Target, a phage tail assembly protein: METIKLFQPITVANSTYETLNLRRPKVRDRLAVERMKKTDAEKEITMIANLAEVSTDVIEELDLADYAKVQKVLQDFLEPGPATLD

Starting antibody Fv, heavy and light variable domains: VH: QITLKESGPTLVKPTQTLTLTCTVSGFSLSSYYLNWIRQPPGKALEWLGVILLYGITAYNAAFMSRLTITKDNSKNQVVLTMNNMDPVDTATYYCARADIGTISFAFDYWGQGTLVTVSS VL: DIQMTQSPSSLSASVGDRVTITCKASQDIEDALAWYQQKPGKAPKLLIYDASTRETGVPDRFSGSGYGTDFTFTISSLQPEDIATYFCQQGIVFPLTFGQGTKLEIK

The predicted pose of the binder on its target:
């Protein structure tokens, strides 16, 4: 589980979000979105929403820089490796 | 070997549309963010915008009414289109990649840049 | 937008000197700061990211520090090839923004 702090907190349906907590994806998470007839962006938004246990509305309301931050965490879950040195 | 190269016209007349292409090699556009950044002669760098992994874009508000960034992952190309060019838009235009393995945006590889002059 | 203000705008130093450049952000950017070297006619080169992490292949004499709004870039022993303009950049809030640059010259 990774906790992601939002630089721009958001409010959706009277709930304020200052962080998102993403669990690591399982094979069923990928299968659930791969069967959808949606764009790759919409599939990613849905997957993130499922991993964070929030509605897709929450992900769609993110500031774009915060969305990029979430996307980086998701990519790290899918491609973890010791060769990434920073 | 990681490379980025900007190509397109170097002279544009006022009101015309600029189209620049960034061709990349040595990495996948499906795994890195591509940015456009410009530098007017003798001035600071200005970030223009970014295209994210699945095509969502973010633009600098100062330019967003005139600016479009698109990409084609299969061609290793990112395209900047900037409408209604003005002499103040004369600058060196760079494409640069952001490493997705870091929390913040930093540009680890840059193209050589292309000077675009806007004049009659 | 987050303004990035560098100080000084230019400086002149001798080979072997310790050089210090500062960068101030107009709001808290945590450690999301990068430093670049730009030589005339060339693209910027990334030296430091995340305020203090050296990019691969960058000599040990280059270092960075800071958190929040106040950041420092240091060249511990200036070399002739270090003549360049140096820029800071915040990497956390769109639009991404750069400092105006510090021109470094050798006496």
């Amino acid at each position: 589980m990774e906790t992601i702090k939002l630089f721009q907190p958001i409010t959706v349906a009277n709930s304020t979000y200052e962080t998102l907590n993403l669990r690591r994806p399982k094979v069923r998470d990928r299968l659930a979105v791969e069967r959808m007839k949606k764009t790759d962006a919409e599939k990613e938004i849905t997957m993130i929403a499922n991993l964070a246990e929030v509605s897709t509305d929450v992900i769609e309301e993110l500031d774009l820089a915060d969305y990029a931050k979430v996307q980086k965490v998701l990519q790290d879950f899918l491609e973890p490796g010791p060769a990434t040195l920073d | 070997q990681i490379t980025l190269k900007e190509s397109g016209p170097t002279l544009v007349k006022p009101t015309q549309t600029l189209t620049l292409t960034c061709t990349v090699s040595g990495f996948s556009l499906s795994s890195y963010y591509l940015n456009w950044i410009r530098q007017p002669p003798g001035k600071a760098l200005e970030w223009l915008g970014v295209i994210l992994l699945y095509g969502i874009t973010a633009y600098n508000a100062a330019f967003m009414s005139r600016l479009t960034i698109t990409k084609d992952n299969s061609k290793n190309q990112v395209v900047l289109t900037m409408n209604n060019m003005d002499p103040v838009d004369t600058a060196t235009y760079y494409c640069a990649r952001a490493d997705i393995g870091t929390i913040s945006f930093a540009f680890d590889y840059w193209g050589q840049g292309t000077l675009v002059t806007v004049s009659s | 937008d987050i303004q990035m203000t560098q100080s000084p705008s230019s400086l002149s130093a001798s080979v072997g000197d310790r050089v210090t450049i500062t960068c101030k952000a107009s709001q808290d950017i945590e450690d999301a700061l990068a430093w670049y070297q730009q030589k005339p006619g060339k693209a910027p080169k990334l030296l430091i990211y995340d305020a203090s992490t050296r990019e691969t292949g960058v000599p040990d004499r280059f270092s960075g520090s800071g958190y929040g709004t106040d950041f420092t870039f240091t060249i511990s022993s200036l070399q002739p090839e270090d003549i360049a303009t140096y820029f800071c950049q915040q990497g956390i809030v769109f639009p991404l923004t750069f400092g105006q640059g510090t021109k470094l010259e050798i006496k």

The site is mostly helical, comprising target D40, A41 and E44 and a face running from L64 to Q75. Target K5 lies on a strand, and F7, D63 and E79 lie in loops. At the start, the heavy chain's CDR loops cover much of the helical surface, while the light chain meets target K5, F7, L64 and A65.

Antibody residues are marked heavy or light and numbered sequentially along each chain. Each mutant is compared with the incumbent, the best design so far. All structures and binding effects here are computed predictions, not measurements.

## Light F94M

What happens when methionine replaces this CDR-L3 phenylalanine? Predicted affinity falls sharply. Light F94 rests against target L64 and A65, and the mutant cannot be placed reliably on the target. A rigid ring may fit this nonpolar patch better than a flexible chain does.

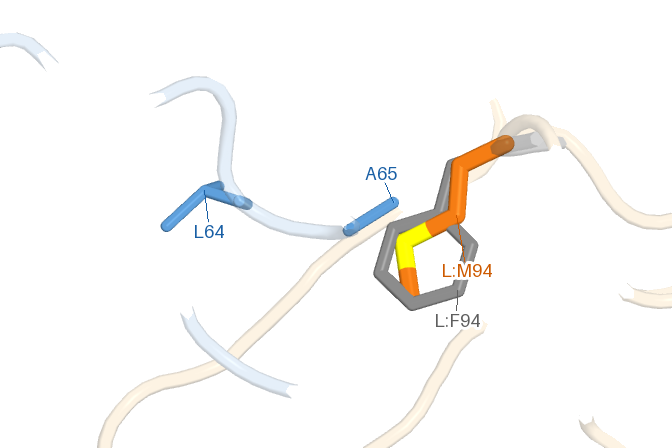
Light F94M is overlaid on the incumbent's pose by target L64 and A65, with the old side chain gray, the new one orange and the target blue. Dashes in these pictures mark polar contacts in a single prediction; only those that persist from model to model count as bonds in the text.

## Heavy T102E

How does glutamate fare at this CDR-H3 position? It brings a large fall in predicted affinity. Heavy T102 hydrogen-bonds to target K72 through its backbone, so an acidic side chain need not point toward that lysine. The mutant's binding mode is uncertain, leaving the cause open.

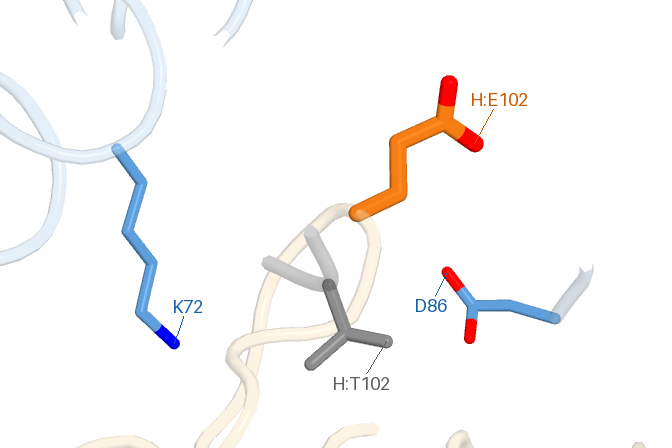
Heavy T102E is superimposed on the incumbent's pose, with target K72 and D86.

## Light E30S

What follows from swapping this CDR-L1 acid for serine? Predicted affinity falls steeply. Light E30 forms a salt bridge with target K5, which a neutral serine cannot do. Losing that pairing is a likely cause, though the mutant yields no dependable structure of the complex.

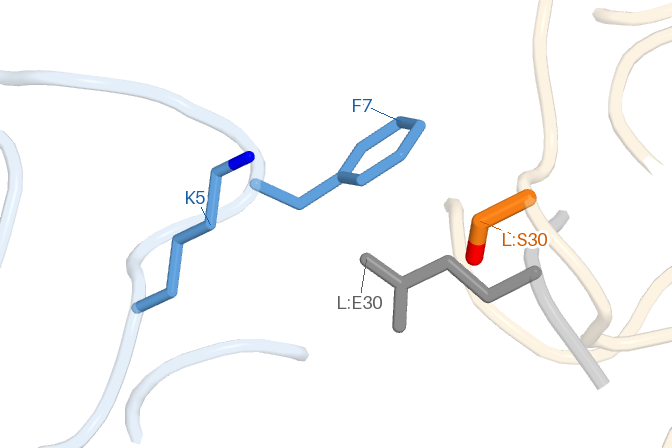
Light E30S appears beside target K5 and F7.

## Heavy Y33R

Does arginine suit this CDR-H1 position? Predicted affinity falls far below the incumbent's. Heavy Y33 lies against target A68, Q71 and K72, hydrogen-bonding to Q71 and the backbone of A68. No trustworthy pose emerges for the mutant, but trading a ring for a positive charge near target K72 plausibly disrupts the fit.

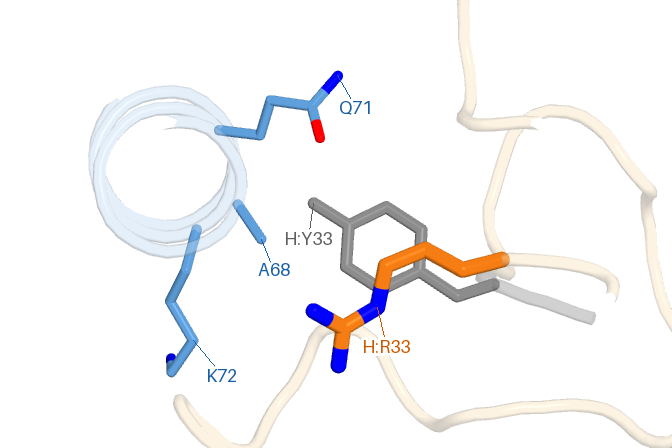
Heavy Y33R is shown with target A68, Q71 and K72.

## Light V93T

What does threonine do in place of this CDR-L3 valine? Predicted affinity rises, and the mutant becomes the incumbent. Light V93 has no consistent contact with the target, whereas light T93 packs against target F7, as light I2 now does too. Threonine keeps valine's branched shape but exchanges a methyl for a hydroxyl, which may help the loop settle against that ring.

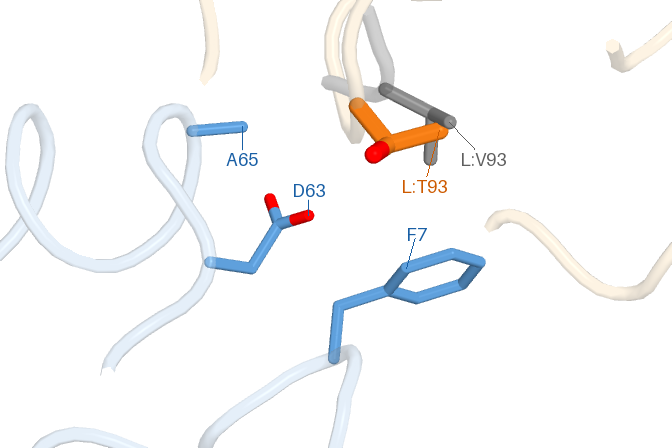
Light V93T is drawn with target F7, D63 and A65.

## Heavy S31R

What is the effect of a positive charge here in CDR-H1? Predicted affinity is about the same, so the serine stays. Heavy S31 hydrogen-bonds to target E79, while arginine lies against it and forms a salt bridge. The cost of ordering and desolvating a long, charged side chain may cancel the gain.

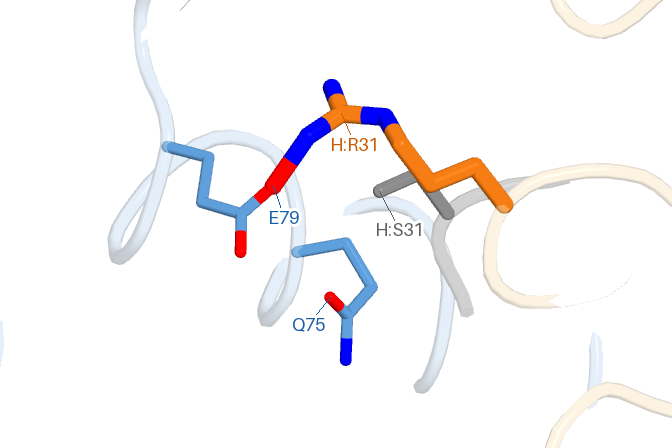
Heavy S31R appears with target Q75 and E79.

## Heavy Y33V

How does valine compare with this CDR-H1 tyrosine? Predicted affinity falls. Heavy Y33 both packs against and hydrogen-bonds to target A68, Q71 and K72 in the incumbent, while valine keeps no lasting contact. It is probably too short to reach the helix.

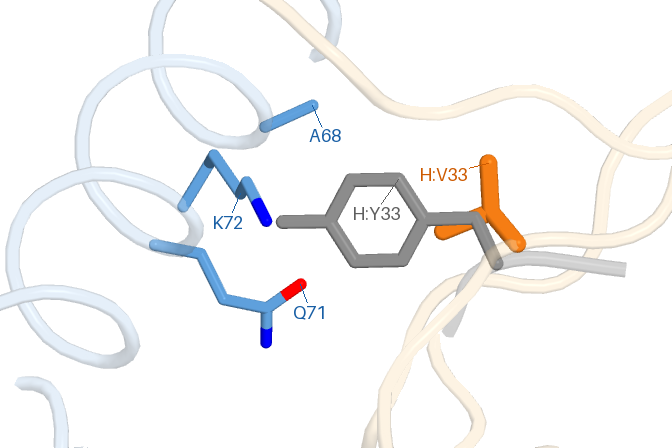
Target A68, Q71 and K72 are drawn with heavy Y33V.

## Light T93S

What if the CDR-L3 threonine is trimmed to serine? The change lowers predicted affinity. Both residues touch target F7, so the contacts alone do not explain the difference. Threonine's extra methyl may give a closer fit or restrain the loop.

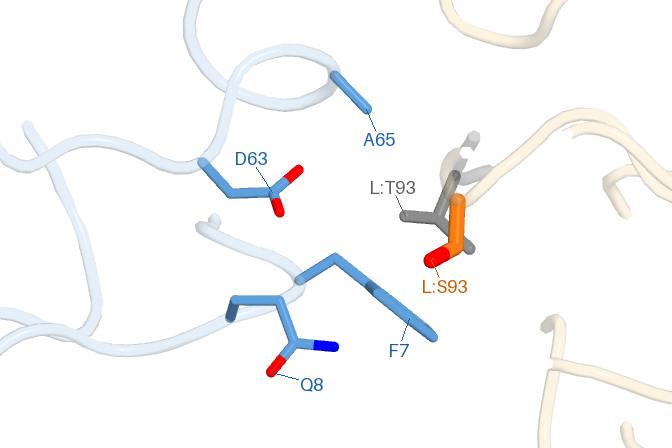
Light T93S is shown near target F7, Q8, D63 and A65.

## Heavy I56W

What does a large aromatic side chain do here in CDR-H2? Predicted affinity holds roughly level, and the incumbent stands. Tryptophan keeps isoleucine's contact with target Y67 and adds A41. Heavy Y54 gains a hydrogen bond to target E44, and heavy F105 reaches target A65. However, heavy Y33, L52 and A58 lose their packing against target Q71, A68 and L64, respectively, so gains and losses appear to balance.

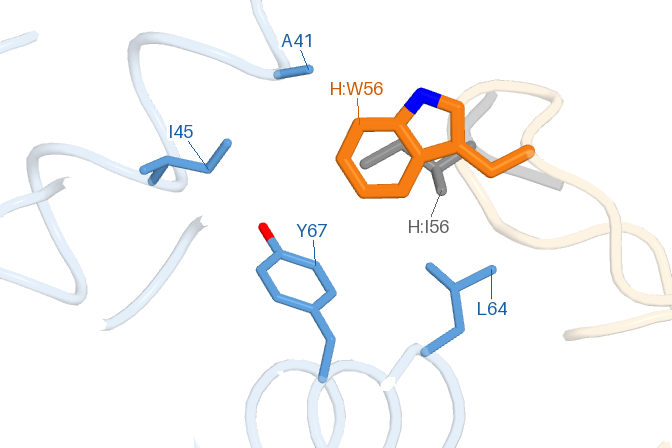
Heavy I56W appears with target A41, I45, L64 and Y67.

## Heavy I56D

And what does aspartate do at the same position? Predicted affinity falls. The residue's contact shifts from target Y67 to L64, which heavy A58 no longer touches, while heavy F105 picks up target A65. A charged group is probably a poor substitute for nonpolar packing against target Y67.

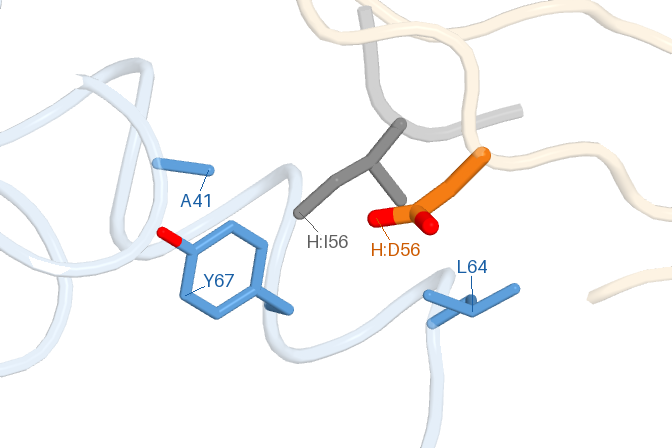
Heavy I56D is drawn beside target A41, L64 and Y67.

## Heavy A58Y

How does the design respond when this CDR-H2 alanine becomes tyrosine? There is a steep fall in predicted affinity. Heavy A58 sits against target L64, and the mutant has no well-defined bound position. The space may be too tight for a ring.

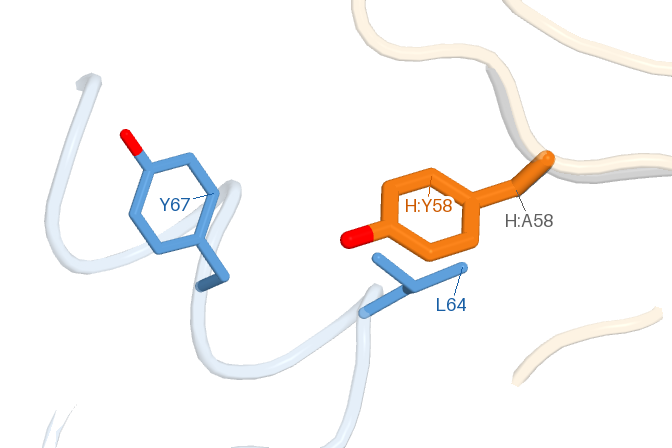
Heavy A58Y is laid over the incumbent's pose, with target L64 and Y67.

## Heavy Y33F

What comes of removing this CDR-H1 tyrosine's hydroxyl? Predicted affinity rises, making light V93T + heavy Y33F the incumbent. Phenylalanine gives up tyrosine's hydrogen bonds but keeps the packing against target A68, Q71 and K72. The backbone of heavy D99 gains a hydrogen bond to target K72, and heavy F105 meets target A65. Together with the arginine and valine mutants, this suggests that the ring is what matters, and that the hydroxyl may not repay the cost of leaving water.

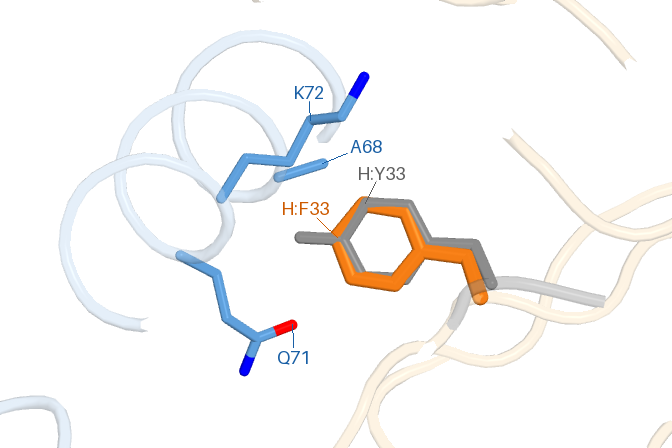
Heavy Y33F appears alongside target A68, Q71 and K72.

## Heavy T57V

Does it matter if this CDR-H2 threonine becomes valine? Predicted affinity is essentially unchanged, and the change is not kept. Either residue only grazes target L64, so its polarity probably has little bearing on the interface.

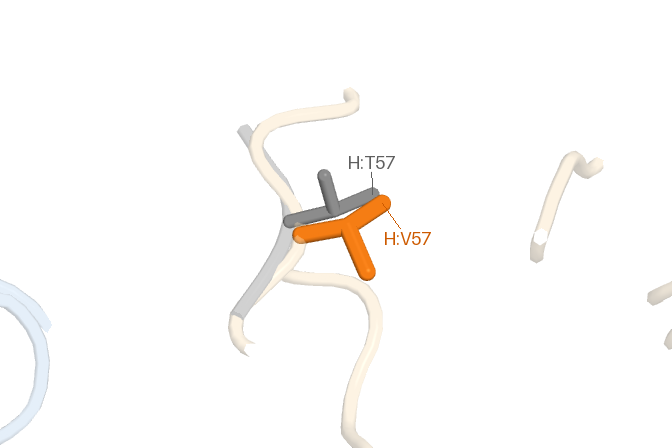
Heavy T57V is shown with no target residue close enough to draw.

## Heavy I100M

How does methionine perform in place of this CDR-H3 isoleucine? It raises predicted affinity, and the incumbent becomes light V93T + heavy Y33F + heavy I100M. Both side chains lie against target K72, so the contacts offer no clear reason. An unbranched, flexible methionine may follow the lysine's hydrocarbon stem more closely.

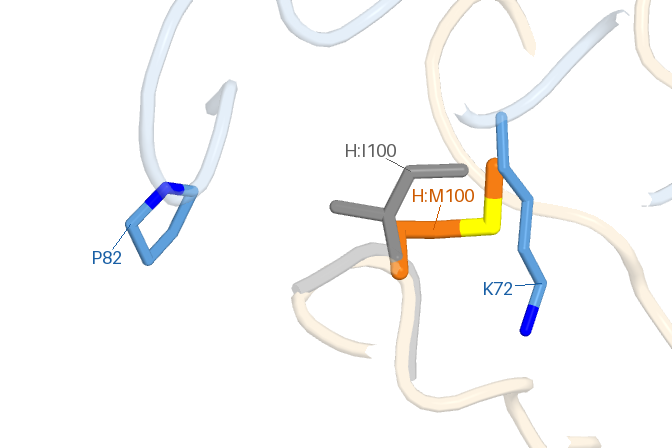
Heavy I100M is drawn with target K72 and P82.

## Light E30D

What happens when the CDR-L1 acid is shortened? Predicted affinity stays about level, and glutamate is retained. Aspartate preserves the salt bridge with target K5. Set beside the serine mutant, this suggests that charge matters more than exact length.

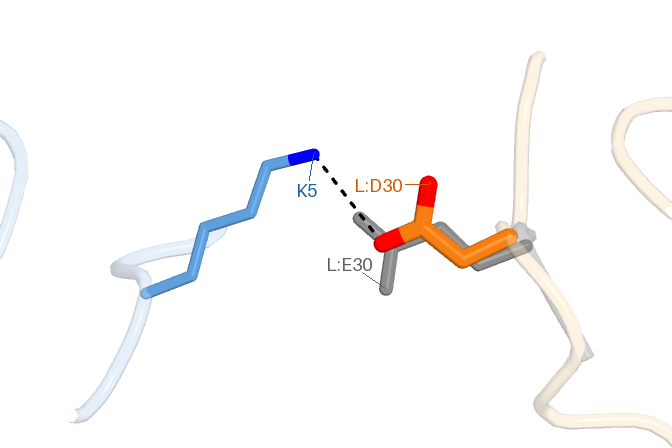
Light E30D appears next to target K5.

## Heavy S30F

What does phenylalanine do in place of this CDR-H1 serine? It leaves predicted affinity much as it was, so the incumbent remains. Old and new residues alike only brush target Q75, and the ring apparently finds little to pack against.

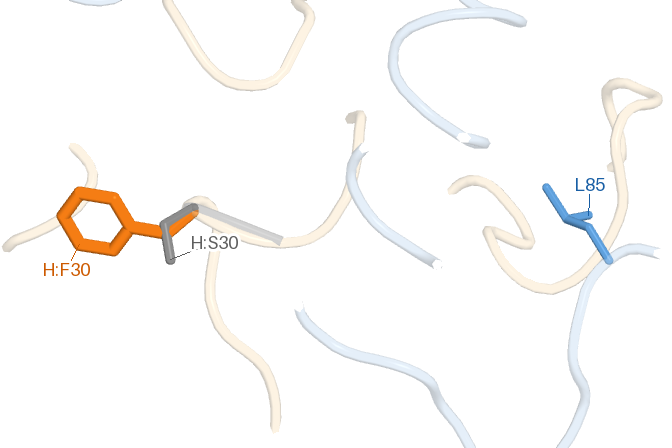
Heavy S30F is shown with target L85.

## Light T93H

How does histidine compare with the CDR-L3 threonine? Predicted affinity falls. Contact with target F7 persists, as it does with serine, so touching that ring does not account for the preference. Threonine's combination of a compact branch and a hydroxyl may suit the position best.

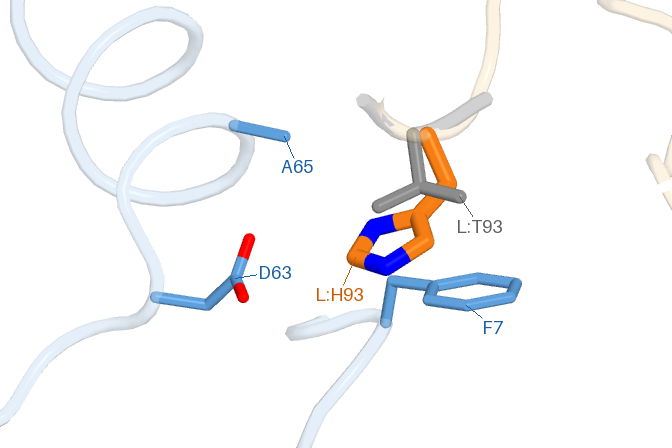
Target F7, D63 and A65 are drawn with light T93H.

## Heavy F105W

What results from enlarging this CDR-H3 ring? Predicted affinity falls sharply. Heavy F105 nestles among target A65, A68, K69 and K72, but tryptophan keeps only A68 and K72. Backbone hydrogen bonds from heavy L53 to target Q71 and from light I92 to target K69 also disappear. The larger ring may unseat both chains.

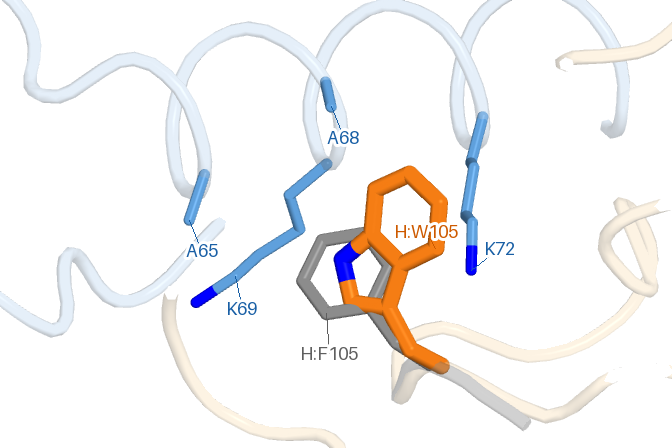
Heavy F105W appears with target A65, A68, K69 and K72.

## What the predictions favor

The best design is light V93T + heavy Y33F + heavy I100M, with a confidently modelled interface and predicted affinity far above that of the starting antibody.

Final sequence: VH: QITLKESGPTLVKPTQTLTLTCTVSGFSLSSYFLNWIRQPPGKALEWLGVILLYGITAYNAAFMSRLTITKDNSKNQVVLTMNNMDPVDTATYYCARADMGTISFAFDYWGQGTLVTVSS VL: DIQMTQSPSSLSASVGDRVTITCKASQDIEDALAWYQQKPGKAPKLLIYDASTRETGVPDRFSGSGYGTDFTFTISSLQPEDIATYFCQQGITFPLTFGQGTKLEIK

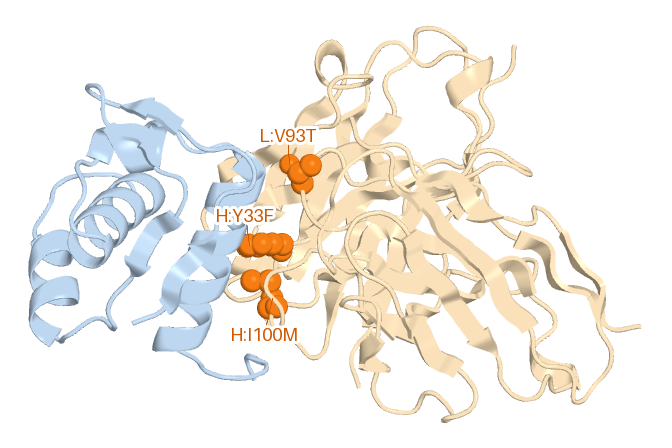
The whole final complex shows the target in pale blue and the antibody in pale orange, with changed side chains as orange spheres.

The predictions favor closely fitted nonpolar side chains along the target helix: phenylalanines at heavy 33 and 105 around target A68 and K72, another at light 94 over target L64, A65 and A68, and methionine at heavy 100 against target K72. That lysine also hydrogen-bonds to the backbones of heavy D99, T102 and S104.

Around this core, they favor a small residue at heavy 58, a hydrophobic one at heavy 56 against target Y67, threonine at light 93 beside target F7, and an acid at light 30 facing target K5. The changes tried at heavy 30, 31 and 57 make little difference.

To preserve predicted affinity, avoid bulkier residues at heavy 58 and 105, acids at heavy 56 and 102, serine or histidine at light 93, and loss of the charge at light 30 or the rings at heavy 33 and light 94.